# Side chains at the interface of a nanobody and a phage protein

The target is a phage protein: MKLKMHTPDGSVIVESNLVTQFYPDFDSGGELTTIETVSPTGETFSVKVKHSFMQVTGALATAWSVDEKKAEGAAQ

The starting nanobody, numbered sequentially along its chain: QLQLVESGGGLVQAGGSMRLSCAASRNTFFNTMGWHRQAPGKQRELVAKISVTSTDYADSVKGRFTISRDNTKNTVYLQMNSLKVEDTAVYYCAARFGPGGPLYWGQGTQVTVSS

The predicted pose of the binder on its target:
Amino acid sequence: MKLKMHTPDGSVIVESNLVTQFYPDFDSGGELTTIETVSPTGETFSVKVKHSFMQVTGALATAWSVDEKKAEGAAQ
Amino acid sequence: QLQLVESGGGLVQAGGSMRLSCAASRNTFFNTMGWHRQAPGKQRELVAKISVTSTDYADSVKGRFTISRDNTKNTVYLQMNSLKVEDTAVYYCAARFGPGGPLYWGQGTQVTVSS
Repeated sequence: MKLKMHTPDGSVIVESNLVTQFYPDFDSGGELTTIETVSPTGETFSVKVKHSFMQVTGALATAWSVDEKKAEGAAQ
Repeated sequence: QLQLVESGGGLVQAGGSMRLSCAASRNTFFNTMGWHRQAPGKQRELVAKISVTSTDYADSVKGRFTISRDNTKNTVYLQMNSLKVEDTAVYYCAARFGPGGPLYWGQGTQVTVSS
């Protein structure tokens, strides 16, 4: 699922299905969250989004619920 | 590096109980956490998993094992009751963020059930 998130310099699209990890950005005191993703070709990307860890967690949990349902339907 | 660390394994008598824990080395939130096991000479098999939508158990452990998670501690648990000798295996923690992403694995913890 594609999620649009704010960054300090604008916005970024995060593909929830390809998130490889995410965590609070320690140096920002919790203002930023680091999200890592992998491309289909195996390249890794890291972005810092202007959302709290709790906000990112909520967005990803909702998106992953949709991603899982798509995967279950395909496995029928 | 993100690591998963299992604890709680060891020796237990048949009919006994044991609780496994697995904690992430970093404050985060996985979509899916779970437990797999591998007995000597056998393939690694899913024991239990818990995701944002569901919990699933292997048929061989239903009613005896319970998976749970504590998101504030980034920890998944496996409560194992009514243990049998055939439950003897190395138990591995596994976790995943995006469903299209990789599984992260722990190093494993030995569970030995004696008669």

All structures and outcomes here come from computation, and none has been measured in an experiment.

## The binder's CDR3 and CDR2 loops

In CDR3, binder G98 makes a backbone-to-backbone hydrogen bond with target V19. What does G98L do?

Prediction: Predicted affinity falls sharply, and the candidate has no reliable bound structure. Glycine probably lets the loop approach the target's backbone in a way that a leucine side chain obstructs. The starting design remains the template, the best design so far on which each candidate is built.

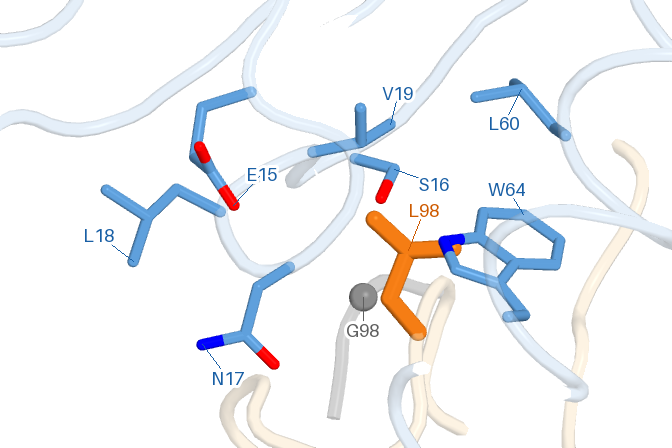
G98L is overlaid on the template's pose near target N17, V19 and W64, with the old residue gray, the new side chain orange and target residues blue. The close-ups each come from a single predicted structure, whose polar contacts are dashed; the text counts only contacts that most of the models share.

Binder F97, also in CDR3, lies against target V19, T20, Q21, F22 and W64. How does F97N fare?

Prediction: The result is a large predicted loss, with no dependable placement of the nanobody. A smaller, polar amide is probably a poor substitute for a ring that bridges the target's strand and the helix carrying W64.

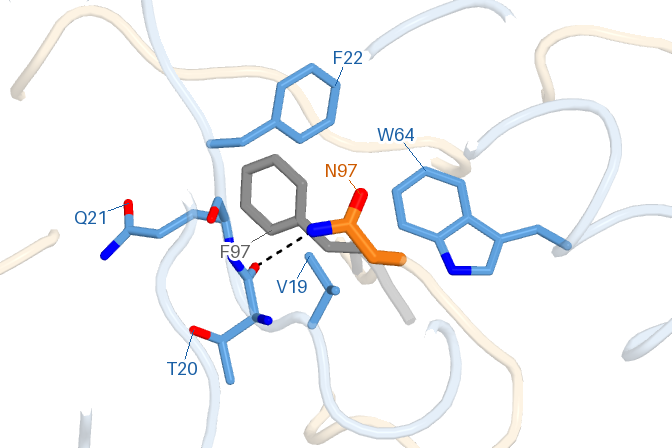
F97N is shown with target V19, T20, Q21, F22 and W64.

In CDR2, binder V52 rests on the target's helical residues A61, W64 and S65. What follows from V52F?

Prediction: The modelled interaction gets much weaker, and the binding arrangement becomes uncertain. The space against the helix may fit a compact valine but not an aromatic ring.

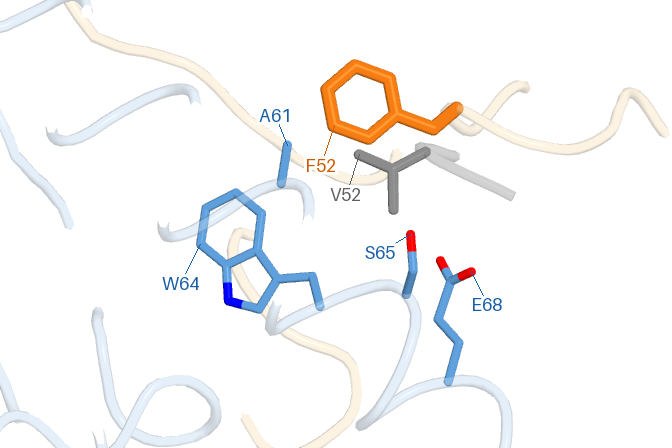
V52F appears beside target A61, W64, S65 and E68.

Binder P99 in CDR3 touches target W64, D67 and E68. What is the effect of P99I?

Prediction: Predicted affinity rises. I99 contacts target D67 and E68 but no longer W64, and binder G100 gives up a hydrogen bond to target N17 while keeping its link to that residue's backbone. These contacts do not explain the gain, though removing proline's ring may let the loop settle more comfortably. This candidate becomes the template.

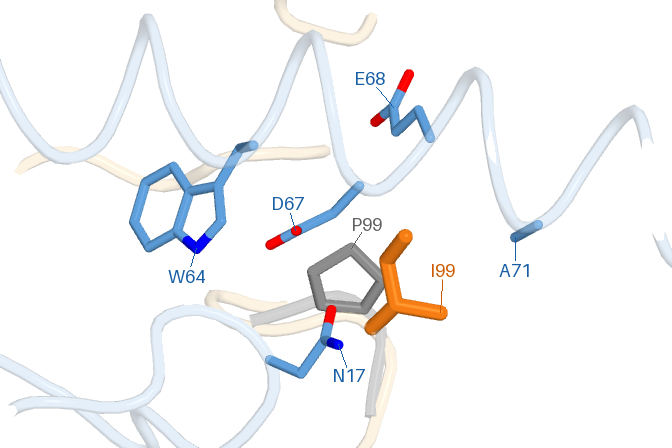
P99I is shown among target N17, W64, D67, E68 and A71.

Next along CDR3, binder G100 meets target N17 through a hydrogen bond between their backbones. What happens with G100L?

Prediction: The change is predicted to strengthen binding. L100 keeps the hydrogen bond and adds packing against target N17 and L18, probably burying surface that glycine leaves uncovered. The template now carries P99I+G100L.

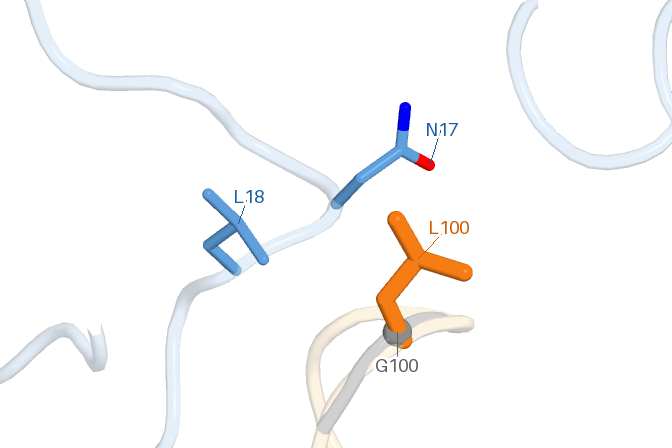
G100L appears with target N17 and L18.

## The binder's CDR1 and CDR3 loops

In CDR1, binder N27 lies against target P24 and F53. Binder N31 touches target W64 and hydrogen-bonds to E68, which binder T32 only grazes. How does N27L+N31L+T32N compare with the template?

Prediction: Predicted affinity falls steeply, and no trustworthy complex emerges. Leucine at position 31 cannot make a side-chain hydrogen bond to target E68, which is one plausible cause, but the effects of the three changes cannot be separated.

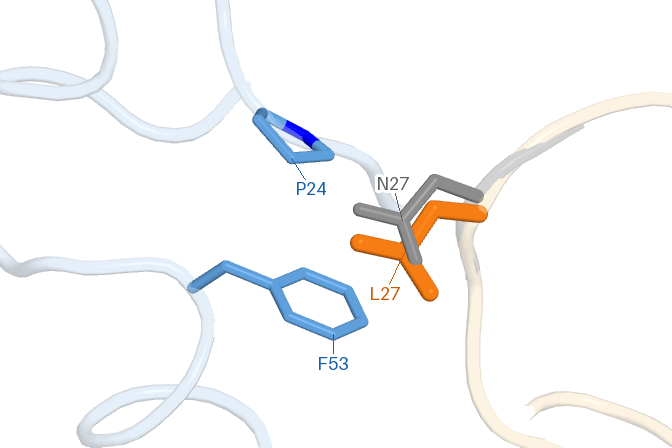
N27L is shown near target P24 and F53.

Binder P102 in CDR3 sits against T20 on the target's strand. What does P102H do?

Prediction: It is predicted to diminish binding greatly, leaving the nanobody's position unresolved. Proline may hold this end of the loop in shape, or histidine may be too bulky beside the strand.

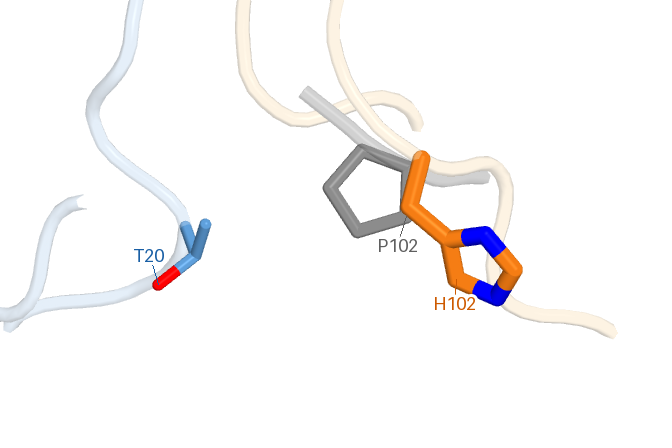
P102H is overlaid on the template's pose beside target T20.

In the current template, binder I99 shares a backbone hydrogen bond with target N17 and leans on D67. What comes of I99H?

Prediction: The modelled interaction gets weaker. H99 retains the hydrogen bond but loses the contact with target D67. A branched aliphatic side chain seems to fit here better than a flat, polar ring, despite the acidic neighbours. The template keeps I99.

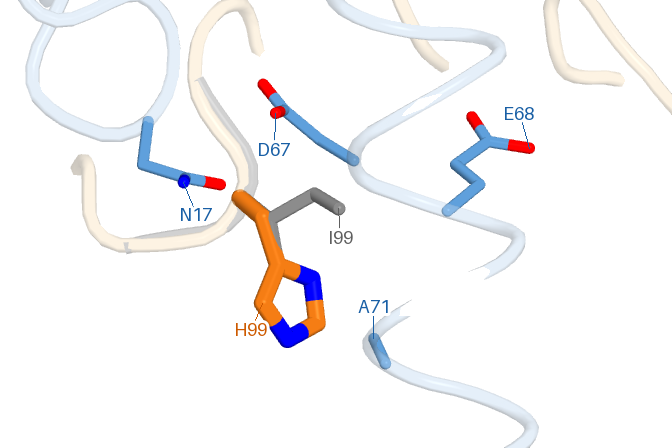
I99H appears with target N17, D67, E68 and A71.

The ring of binder F97 still spans target V19 through F22 and W64. What is the outcome of F97L?

Prediction: A large predicted loss follows, with no convincing bound arrangement. Since leucine is also nonpolar, hydrophobicity alone appears insufficient, and the ring's size and flat shape probably matter.

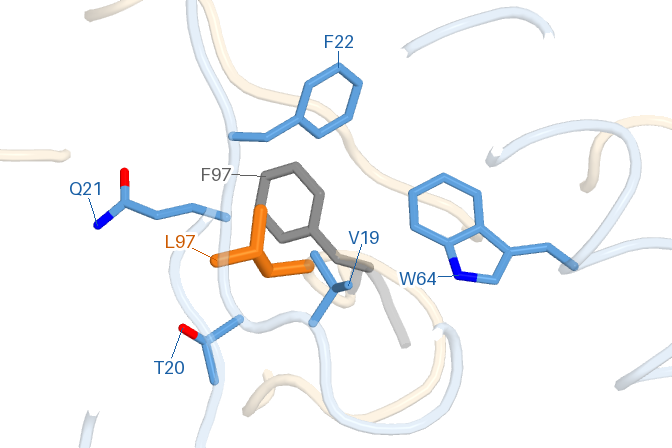
F97L is overlaid on the template's pose among target V19, T20, Q21, F22 and W64.

Binder N31 in CDR1 contacts target W64 and forms a hydrogen bond with E68. How does N31I fare?

Prediction: Predicted affinity falls far below the template's, and the new contacts cannot be assigned reliably. Isoleucine probably deprives target E68 of a polar partner, and its branching may also crowd the site.

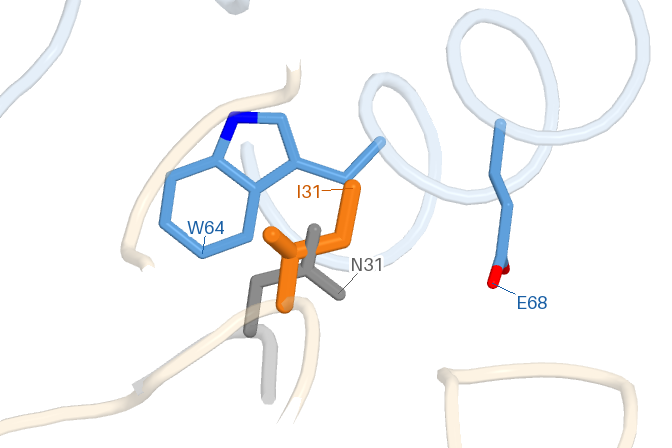
N31I is shown beside target W64 and E68.

## The target helix around W64 and E68

Binder T32 in CDR1 only brushes target E68. In CDR2, binder T53 touches target S65 and E68 and hydrogen-bonds to the latter, while binder T55 has no lasting contact. What does T32S+T53I+T55I do?

Prediction: Together the changes are predicted to boost binding. I53 lies along target S65, E68 and now K69, while binder S32 and I55 make no consistent contact. Binder N31 gains packing against target E68, although the hydrogen bonds to E68 from binder S51 and T53 are gone. Broader packing on the helix may outweigh those bonds, but no single change can be given the credit. All three join the template.

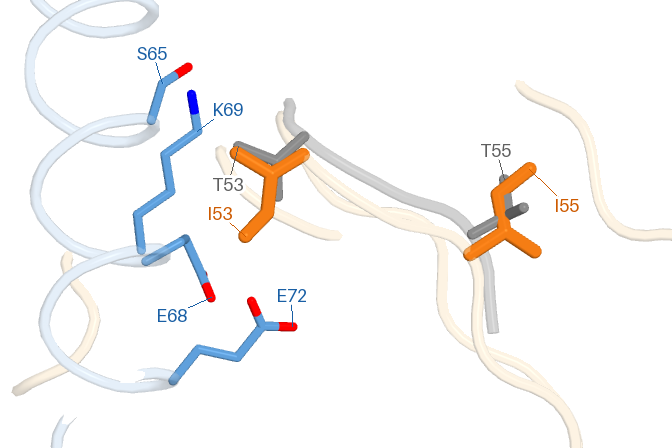
T53I and T55I are shown with target S65, E68, K69 and E72.

Binder N31 now rests against both target W64 and E68, still hydrogen-bonding to E68. What happens with N31F?

Prediction: The modelled interaction gets far weaker. F31 touches both residues but lacks the hydrogen bond. Binder I99 also loses its backbone bond to target N17, and binder Y104 its packing on target T20. As with N31I, the result suggests that this site needs a modestly sized polar partner for E68.

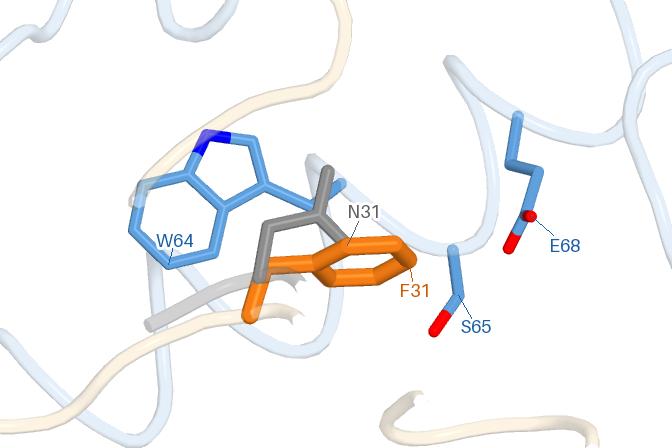
N31F appears near target W64, S65 and E68.

Binder V52 in CDR2 contacts target W64 and S65 in this template. What is the effect of V52Y?

Prediction: The predicted loss is large. Y52 touches target A61 instead of W64 and S65. Other binder contacts with the helix vanish too: F29 with W64, N31 with E68 (its packing), and I53 with K69. Taken with V52F, this suggests that a ring here pushes neighbouring binder residues off the helix.

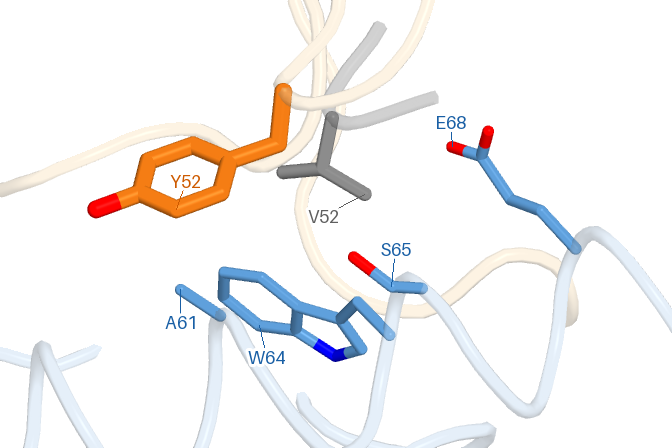
V52Y is shown with target A61, W64, S65 and E68.

Binder N31, V52 and F97 all touch target W64. N31 also contacts and hydrogen-bonds to target E68, V52 meets target S65, and F97 covers target V19 through F22. How does N31S+V52F+F97A fare?

Prediction: The combination is predicted to weaken binding severely. S31 keeps only target W64, F52 trades target S65 for A61, and A97 no longer reaches target Q21 or F22. Binder S51 regains its hydrogen bond to target E68, but binder F29 and I99 lose their packing on W64 and E68 respectively. Shorter side chains at 31 and 97 and extra bulk at 52 could all contribute, in unknown shares.

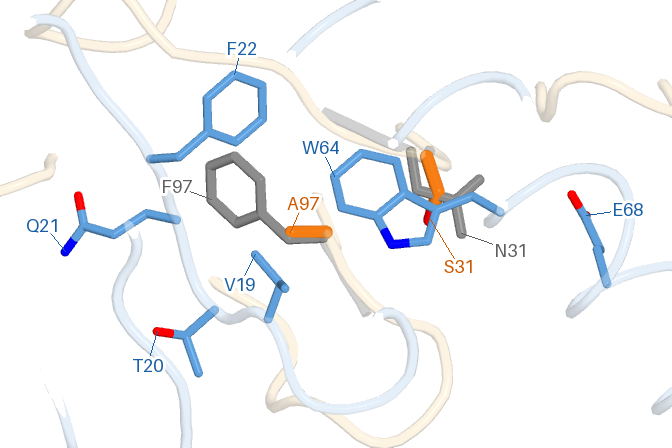
F97A and N31S appear with target V19 through F22, W64 and E68.

## The target strand and its neighbours

Binder I53 lies on target S65, E68 and K69, and binder F97 on target V19 through F22 and W64. Binder L100 touches target N17 and L18, with a backbone hydrogen bond to N17. What follows from I53T+F97L+L100G?

Prediction: Predicted affinity falls heavily, and the complex cannot be modelled with confidence. The candidate reverses two changes from earlier gains and adds F97L, which alone gives a large predicted loss on an earlier template. Removing the ring may be enough to explain the result, though the reversals could add to it.

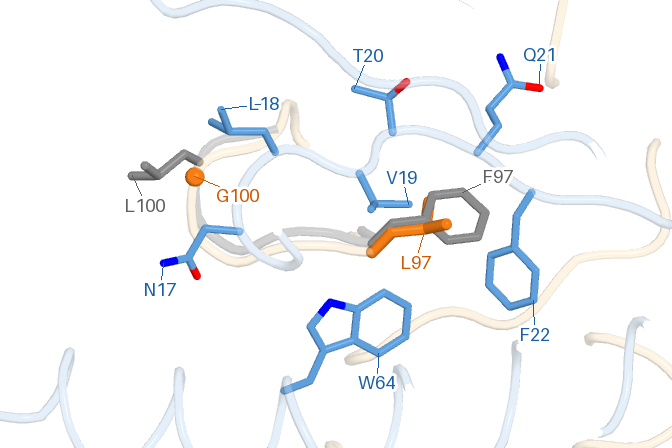
F97L and L100G are shown with target N17 through F22 and W64.

In CDR1, binder R26 hydrogen-bonds to target Q21 and rests against Y23. What does R26L do?

Prediction: Predicted affinity is essentially unchanged. L26 keeps the contact with target Y23 without the hydrogen bond. Binder I99 gains packing on target N17, while binder N27 loses it on target F53. The bond to Q21 seems dispensable, perhaps because leucine can stand in for arginine's nonpolar stem. The template retains R26.

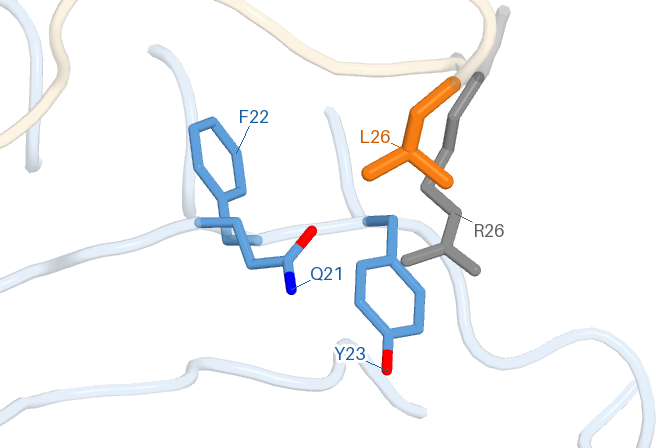
R26L appears beside target Q21, F22 and Y23.

Binder F97 sits between the target's V19 to F22 stretch and W64. What is the outcome of F97D?

Prediction: The modelled interaction gets much weaker, and no credible binding arrangement is found. Aspartate probably both leaves a gap and puts a charge beside the target's nonpolar V19, F22 and W64.

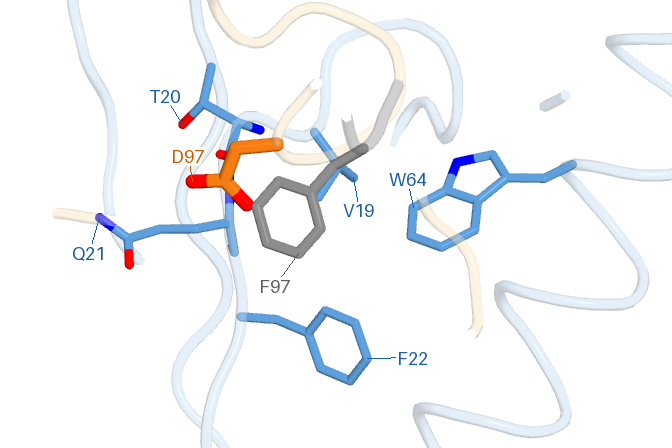
F97D is overlaid on the template's pose near target V19, T20, Q21, F22 and W64.

## The whole interface

The best design carries T32S+T53I+T55I+P99I+G100L. It shows a large predicted gain over the start, and its interface is modelled with confidence.

Its sequence: QLQLVESGGGLVQAGGSMRLSCAASRNTFFNSMGWHRQAPGKQRELVAKISVISIDYADSVKGRFTISRDNTKNTVYLQMNSLKVEDTAVYYCAARFGILGPLYWGQGTQVTVSS

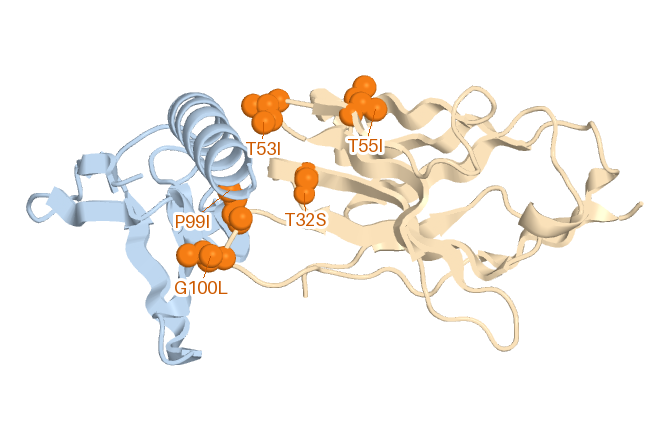
The final complex is shown with the target pale blue, the binder pale orange and the side chains that differ from the start as orange spheres.

The predictions favor a binder that covers target W64 and the nearby strand while pairing its CDR3 backbone with target N17 and V19. In CDR3, that means phenylalanine at 97, glycine at 98 and proline at 102, with aliphatic side chains at 99 and 100. Against the helix, they favor asparagine at binder position 31 to hydrogen-bond with target E68, and a compact valine at 52. Isoleucine at 53 extends the packing, though it is favored only as part of a combined change. Binder position 26 accepts arginine or leucine, while binder T28, F29 and Y104 make contacts whose importance is untested.

The predictions argue against aromatic bulk at binder position 52, leucine at 98, nonpolar replacements at 31, histidine at 99 or 102, and smaller or charged substitutes for F97.